# Designing a minibinder for AcpK

AcpK is a bacterial acyl carrier protein involved in polyketide biosynthesis. The site considered here spans a helix bearing aspartates and methionines, together with the largely hydrophobic stretch that follows it.

Target sequence: MTVDDIRSLIEQAVRQVVPGIGERRIDASDSLEALGADSMDRADIVMDVLAGMQLRVPLVETFGPRDIGELATRLHALSGQSAQRRG

Starting binder, 86 residues: PTRREVERAVRVGGRVVRVNRALGVSDDDIKRSVKILFASKGIPDEVADIMWDFVKRGQDEDPGFDENVDFDPSPEFQAILALLFQ

This is the structural model for those sequences.
């Protein structure tokens, strides 16, 4: 699963979770806060993405990234780290 | 925190528990995640503990358990509301 695949999952989750997002363009440089997501919306979004990736990491390991691009990069890195640890 | 914010947080926290458990994340890591998330809204750790116990027990004991349906009407949910809003 590539960083671009993960970014697509994030965008899909944002459209499902954030009220009023509609057809608004979502860029990698957008923060979830700027798109209207609070901390609870962020948790919902990340949980959707983790499930779609089947990535065994706790939610707290996903904290820190400031925008969608950074989040996708973090999740990609975590997926490599998790696979090595178990595999 | 408002009642609506607490209701939202409990729903999201229950989902965190369900999804992370299904992915195989350890109980300790899940509880830590929920407590940090709830703290972001000023919700005490005791609420996270009550929610954790309910959701874990439901999932362990009932294959049809759905935290989004079963938690809201539960005595545990009423205890959380009483704790925070007396």
């Amino acid at each position: 699963m590539t960083v671009d695949d993960i970014r697509s999952l994030i965008e899909q989750a944002v459209r499902q979770v954030v009220p009023g997002i509609g057809e608004r363009r979502i860029d990698a440089s957008d923060s979830l806060e700027a798109l209207g997501a609070d901390s609870m919306d962020r948790a919902d979004i990340v949980m959707d993405v983790l499930a779609g990736m089947q990535l065994r990491v706790p939610l707290v390991e996903t904290f820190g990234p400031r925008d969608i691009g950074e989040l996708a990069t973090r999740l990609h890195a975590l997926s490599g780290q998790s696979a090595q640890r178990r595999g | 925190p408002t009642r609506r914010e607490v209701e939202r947080a409990v729903r999201v926290g229950g989902r965190v528990v369900r999804v992370n458990r299904a992915l195989g994340v350890s109980d300790d890591d899940i509880k830590r995640s929920v407590k940090i998330l709830f703290a972001s809204k000023g919700i005490p750790d005791e609420v996270a503990d009550i929610m954790w116990d309910f959701v874990k027990r439901g999932q362990d004991e009932d294959p049809g358990f759905d935290e989004n349906v079963d938690f809201d009407p539960s005595p545990e949910f009423q205890a959380i509301l009483a704790l925070l809003f007396q």

All structures and binding outcomes below are computed, not measured. Each mutant is built from and compared with the reference, the best design so far. Edits always refer to the binder, and AcpK residues are marked as the target's.

## The two contact helices and the scaffold

Problem. Binder V12 rests on target M40 and D44, and I36 on target V60 and F63. R32 grazes target V60, while R11 has no steady partner. Is R11Y+V12T+R32A+I36E predicted to strengthen or weaken binding?

Solution. It is predicted to weaken it greatly, and no reliable bound structure emerges. Placing a charged glutamate against hydrophobic side chains is a plausible cause, though no edit is tested alone.

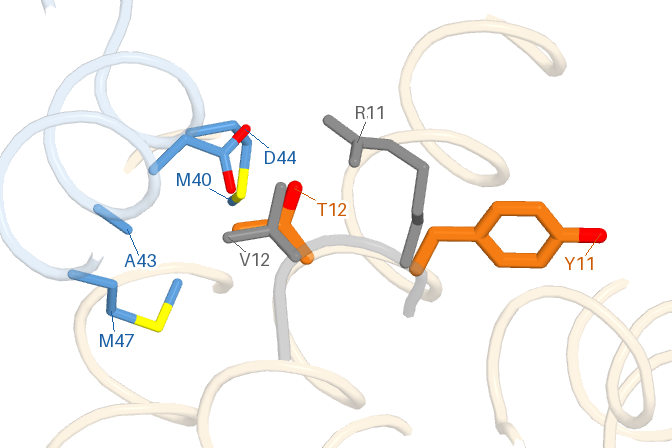
V12T and R11Y near target M40, A43, D44 and M47, with old side chains gray, new ones orange and target residues blue. Only one of the repeated predictions is pictured each time, with dashes for its possible hydrogen bonds; the description keeps to bonds found in a majority of the models.

Problem. Binder R8 forms salt bridges with target D41 and D44. S33 hydrogen-bonds to the target backbone at L59 and V60, I36 touches target V60 and F63, and L37 meets target S39, M40 and A43. Is predicted binding impaired by R8Y+S33Y+I36H+L37I?

Solution. Yes, the model finds it impaired. Y8 offers only neutral hydrogen bonds to the aspartates, and Y33 trades backbone bonds for packing on target L59 and F63. H36 disengages and I37 keeps only target M40, so the cost is probably shared.

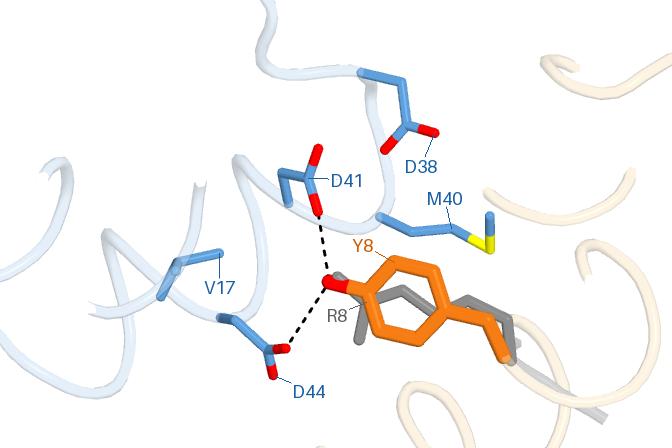
R8Y beside target D38, M40, D41 and D44.

Problem. Neither binder P1, at the chain's start, nor F54, in helix 3, steadily touches the target. Does P1M+F54Y weaken predicted binding?

Solution. No, it strengthens it in the model, and this mutant becomes the reference. Both positions remain outside the interface, and small packing shifts elsewhere do not clearly explain the gain.

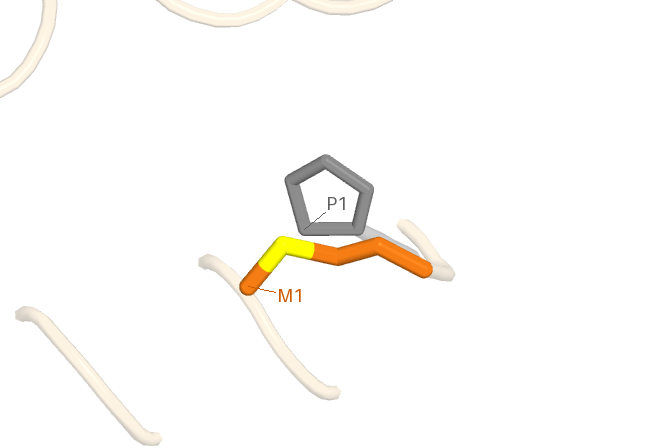
P1M, with no target residue close enough to draw.

## Around the target's aspartates

Problem. Binder R15 pairs with target D44 and D48, and L37 now sits against target M40, A43, L59 and F63. Should R15P+L37A be expected to strengthen or weaken binding?

Solution. A large weakening is expected, and the complex cannot be modelled confidently. Proline removes the charge and tends to break helices, while alanine probably leaves a hydrophobic hollow unfilled.

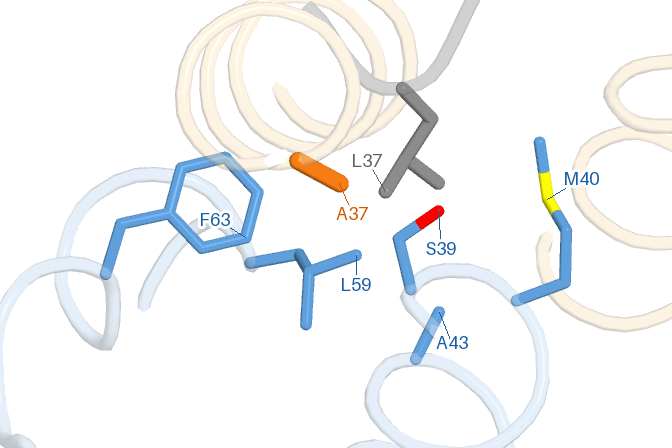
L37A laid onto the earlier design's pose, near target M40, A43, L59 and F63.

Problem. Binder R8 lies along target M40 while pairing with target D41 and D44. G24, in the loop after helix 1, just brushes target R56. Is modelled binding impaired by R8H+G24Y?

Solution. Yes, severely, with no dependable binding arrangement predicted. Histidine lacks arginine's reach and most of its charge, and the loop may need a backbone shape that favors glycine.

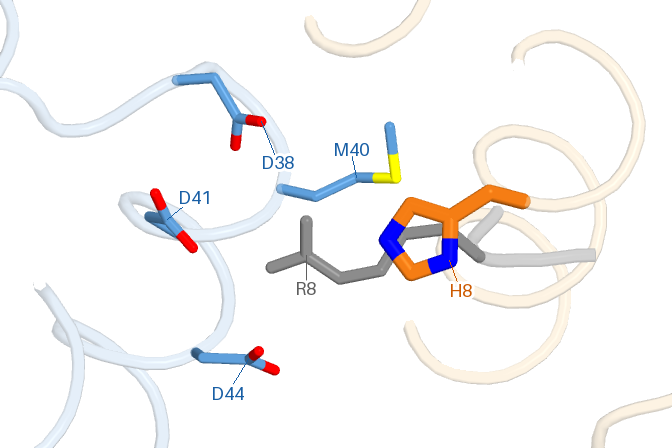
R8H beside target D38, M40, D41 and D44.

Problem. Binder R15 bridges to target D44 and D48, and D29 leans on target P58. Does R15H+D29E weaken computed binding?

Solution. No, computed binding strengthens, and both edits enter the reference. H15 hydrogen-bonds to the same aspartates and adds packing against target D44 and M47, while E29 stays on target P58. Ring packing may outweigh the lost salt bridges, or glutamate may stabilize helix 2 better than aspartate.

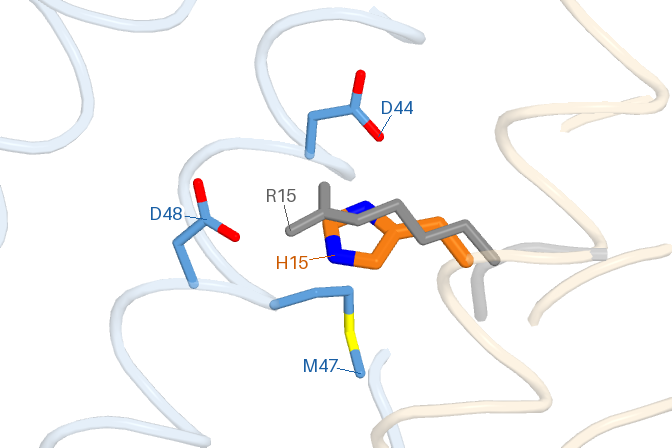
R15H with target D44, M47 and D48.

## Along target M47 and the adjoining loop

Problem. Binder N20 touches target M47 and hydrogen-bonds to the target backbone at V57 and L59. Binder R32, Q59 and E67 have no steady contacts. Is N20Q+R32Y+Q59L+E67Q predicted to strengthen or weaken binding?

Solution. It is predicted to strengthen it, giving a new reference. Q20 keeps the backbone bonds and adds packing on target P58 and L59, Y32 reaches target V60, and the other edited positions stay clear. The longer amide plausibly fits better, but its contribution is not isolated.

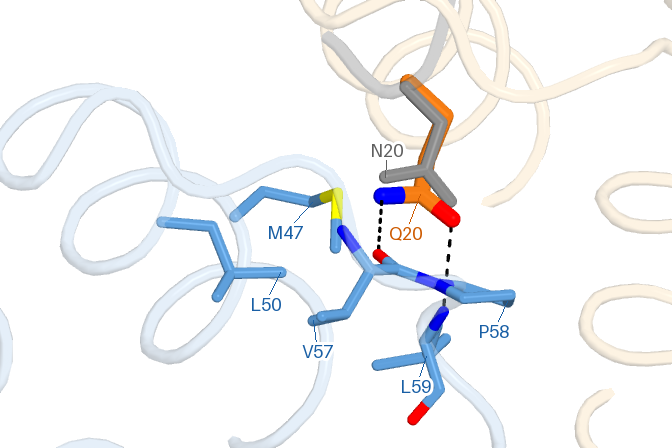
N20Q among target M47, V57, P58 and L59.

Problem. Binder V12 fits against target M40 and D44, and V19 against target M47. Is predicted binding impaired by V12Y+V19M?

Solution. Yes, the predicted loss is large. M19 still meets target M47, but Y12 retains only target M40, and binder R8 loses its salt bridge to target D44. The bulky ring may push the helices apart.

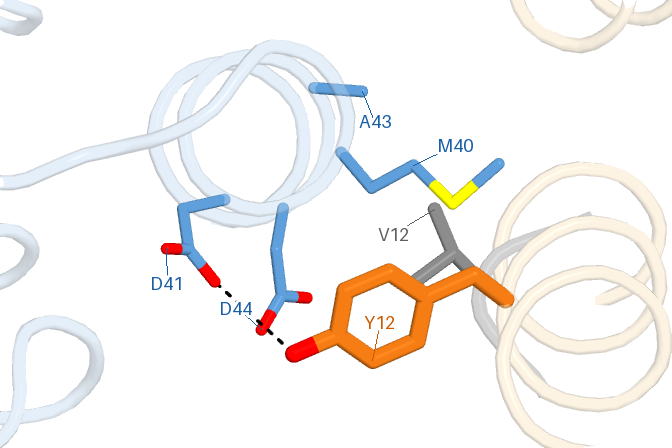
V12Y near target M40, D41, A43 and D44.

Problem. Binder V19 contacts target M47, and Y32 contacts target V60. Does V19T+Y32F weaken binding in the model?

Solution. No, predicted binding looks about the same, so the reference stays. Both contacts persist, although binder G24 loses a backbone bond to target R56. Threonine resembles valine in shape, and the tyrosine hydroxyl appears dispensable.

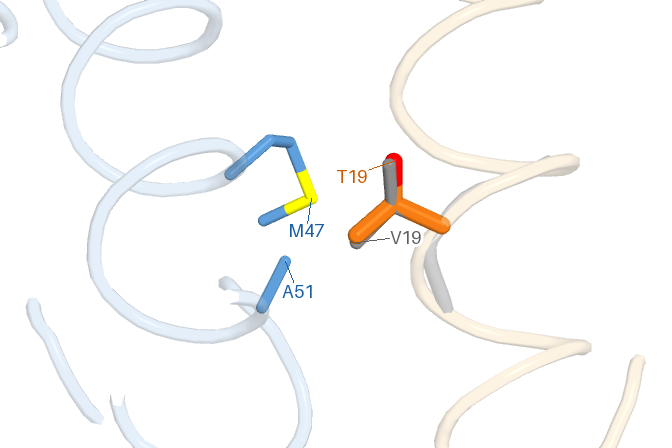
V19T beside target M47 and A51.

Problem. Binder V19 touches target M47, V25 target R56 and P58, E29 target P58, and L37 target A43 and L59. Is V19L+V25Q+E29P+L37W expected to strengthen or weaken binding?

Solution. It is expected to weaken it sharply, leaving no trustworthy pose. Tryptophan may be too large for the space at position 37, and proline may disturb helix 2.

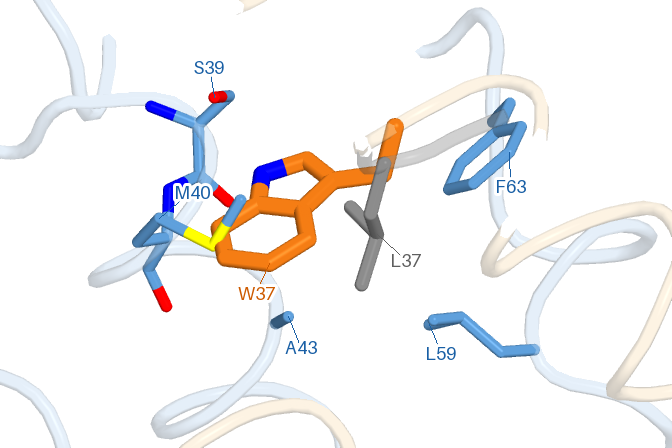
L37W laid onto the earlier design's pose, near target M40, A43, L59 and F63.

## The ends of the interface

Problem. Binder L23 nestles among target L50, Q54 and L55. At the opposite end, binder K41 pairs with target D38 and lies on target M40. Is computed binding impaired by L23Y+K41F?

Solution. Yes, computed binding falls. Y23 leaves leucine's patch for target R56, and F41 keeps target M40 but cannot form a salt bridge. Several contacts with target D44 also vanish, suggesting that helix 1 shifts.

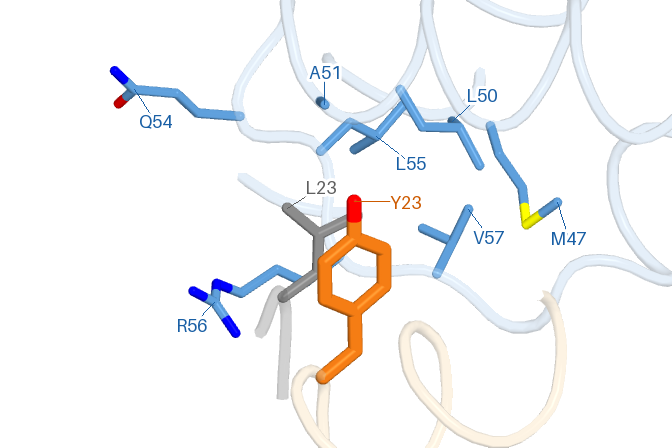
L23Y near target L50, Q54, L55 and R56.

Problem. Binder Q20 packs against target M47, P58 and L59 and bonds to the target backbone at V57 and L59. G24 makes a backbone hydrogen bond to target R56. Does Q20L+G24L weaken predicted binding?

Solution. Yes, greatly, and the model finds no convincing complex. A leucine side chain cannot replace the amide's hydrogen bonds, and losing glycine may again strain the loop.

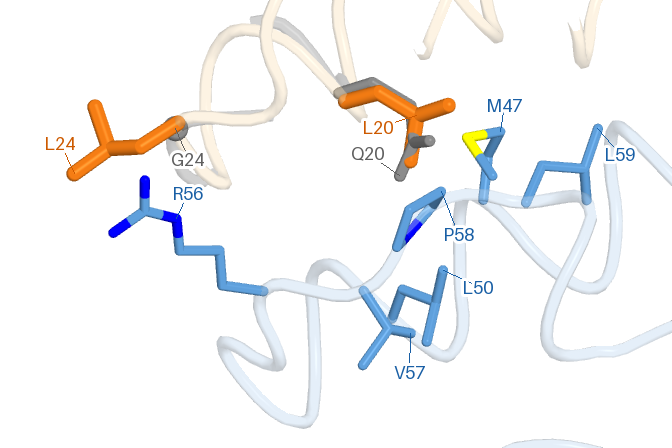
Q20L and G24L laid onto the earlier design's pose, near target R56, V57, P58 and L59.

Problem. Binder R8 pairs with target D41 and D44, L23 contacts target L50, Q54 and L55, S40 hydrogen-bonds to target S39, and K41 pairs with target D38. Is R8K+L23I+S40D+K41M predicted to strengthen or weaken binding?

Solution. It is predicted to weaken it markedly. K8 pairs with target D38 and D41, abandoning D44, and I23 moves to target R56. Binder D40 loses the hydrogen bond and M41 the salt bridge. The added negative charge probably also suits this acidic region poorly.

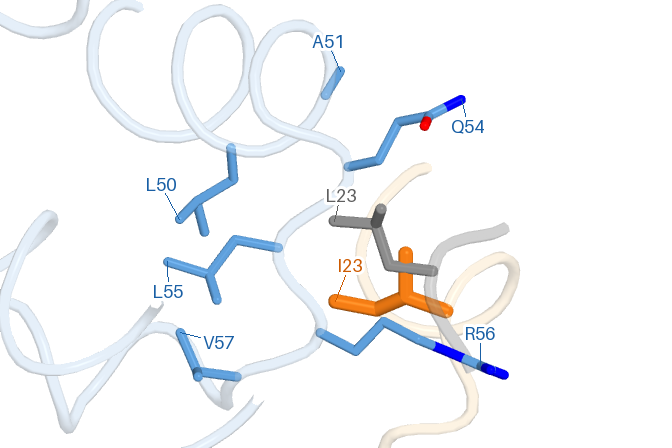
L23I near target L50, Q54, L55 and R56.

## Packing across both helices

Problem. Binder H15 engages target D44 and M47, V16 target M47 and L59, Y32 target V60, and K41 target D38 and M40. Is modelled binding impaired by H15R+V16A+Y32R+K41Q?

Solution. Yes, modelled binding is weaker, even though R15 restores salt bridges to target D44 and D48. A16 no longer reaches target L59, R32 disengages, and Q41 exchanges its salt bridge for a hydrogen bond to target S39. Thinner central packing may be part of the cost.

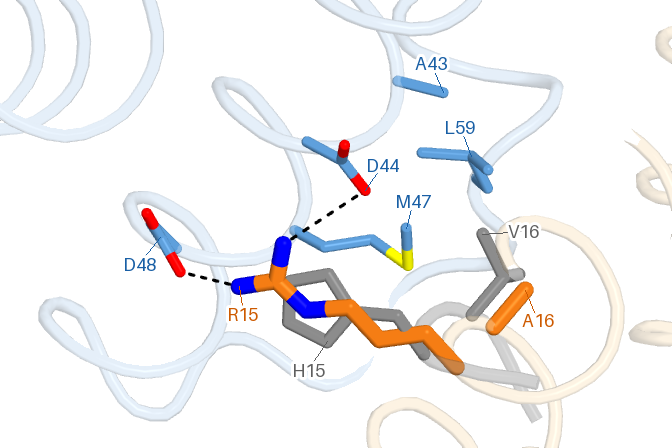
H15R and V16A with target D44, M47, D48 and L59.

Problem. Binder A9 and V12 touch target M40, with V12 also on target D44. V19 meets target M47, and L23 target L50, Q54 and L55. Does A9M+V12L+V19Q+L23F weaken predicted binding?

Solution. Yes, the prediction is weaker. M9 stays on target M40, L12 swaps target D44 for A43, and Q19 adds a bond to the backbone of target M47. F23 keeps target L50 but trades Q54 and L55 for R56. Together, the larger side chains probably unseat helix 1, as binder R8 and H15 also lose contacts with target D44.

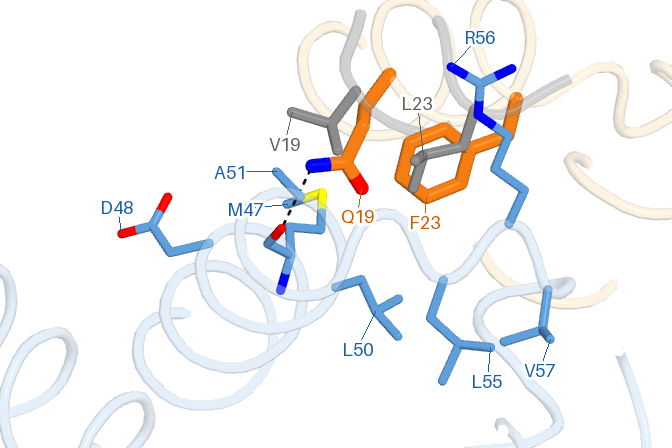
L23F and V19Q near target M47, L50, L55 and R56.

Problem. Binder L23 covers target L50, Q54 and L55, and I36 touches target F63. Is L23D+I36V expected to strengthen or weaken binding?

Solution. It is expected to weaken it. V36 still reaches target F63, but D23 contacts only target R56. Aspartate is poorly suited to the mostly hydrophobic patch, making it the likelier cause.

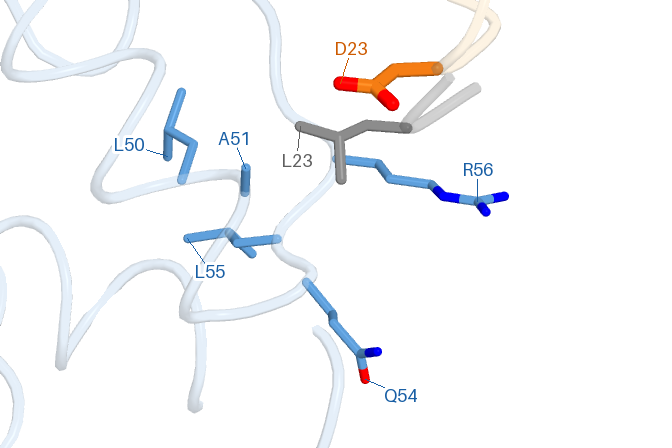
L23D beside target L50, Q54, L55 and R56.

Problem. Binder S26, in the loop, has no steady partner, and Y32 rests on target V60. Is predicted binding impaired by S26P+Y32R?

Solution. No, it is roughly preserved in the model, and the reference is kept. P26 stays off the target and R32 only skims target V60, which binder I36 now touches. The aromatic contact therefore seems optional.

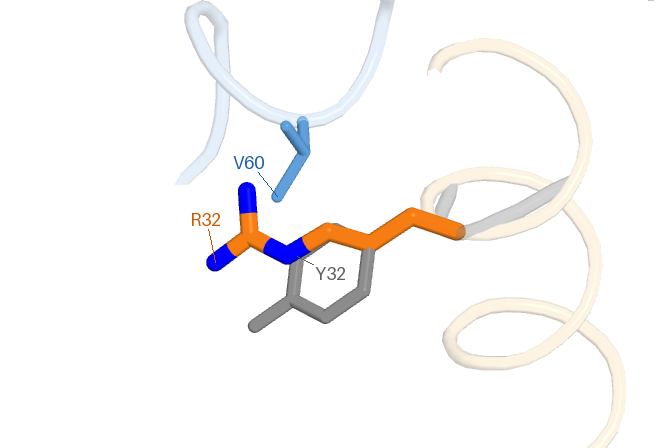
Y32R beside target V60.

Problem. Binder H15 engages target D44 and M47, V19 target M47, and L37 target A43 and L59, while F38 grazes target M40. Does H15I+V19A+L37F+F38H weaken computed binding?

Solution. Yes, computed binding drops steeply. A19 keeps target M47, but I15 loses the hydrogen bond and hardly meets target D44. F37 shifts to target S39 and M40, and H38 makes no steady contact. The changes at 15 and 37 are the likeliest causes.

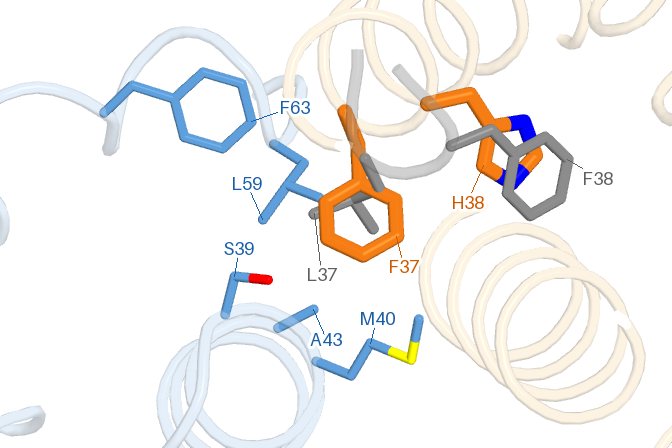
L37F and F38H near target S39, M40, A43 and L59.

## The complete interface

The best design carries P1M+R15H+N20Q+D29E+R32Y+F54Y+Q59L+E67Q. It is predicted to bind far better than the start, with a confidently modelled interface.

Final sequence: MTRREVERAVRVGGHVVRVQRALGVSDDEIKYSVKILFASKGIPDEVADIMWDYVKRGLDEDPGFDQNVDFDPSPEFQAILALLFQ

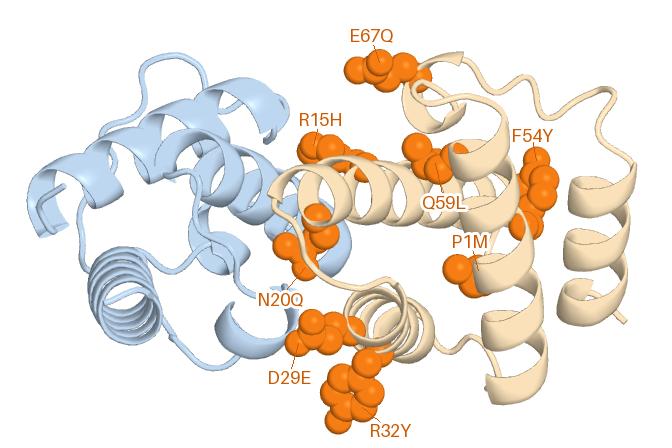
The final complex, with the target pale blue, the binder pale orange and side chains that differ from the start as orange spheres.

Because the edits come in groups, preferences at single positions are inferences. Around the target's aspartates, the predictions favor binder R8 for target D41 and D44, K41 for target D38, and S40 as a hydrogen-bond partner for target S39. At binder position 15, they favor a histidine that both bonds and packs.

Along target M40, A43, M47 and L59, they favor modest hydrophobic side chains: binder V12, V16, V19 and L37, with threonine tolerated at 19. Binder I36 covers target F63. Near the target's loop, they favor glutamine at binder position 20 for backbone hydrogen bonds, leucine at 23 for target L50, Q54 and L55, and glycine at 24. Position 32 is permissive.

The predictions disfavor mutants with aromatic rings at binder positions 12, 23 or 37, acidic residues at 23, 36 or 40, proline within the contact helices, or replacements for R8, G24 and K41.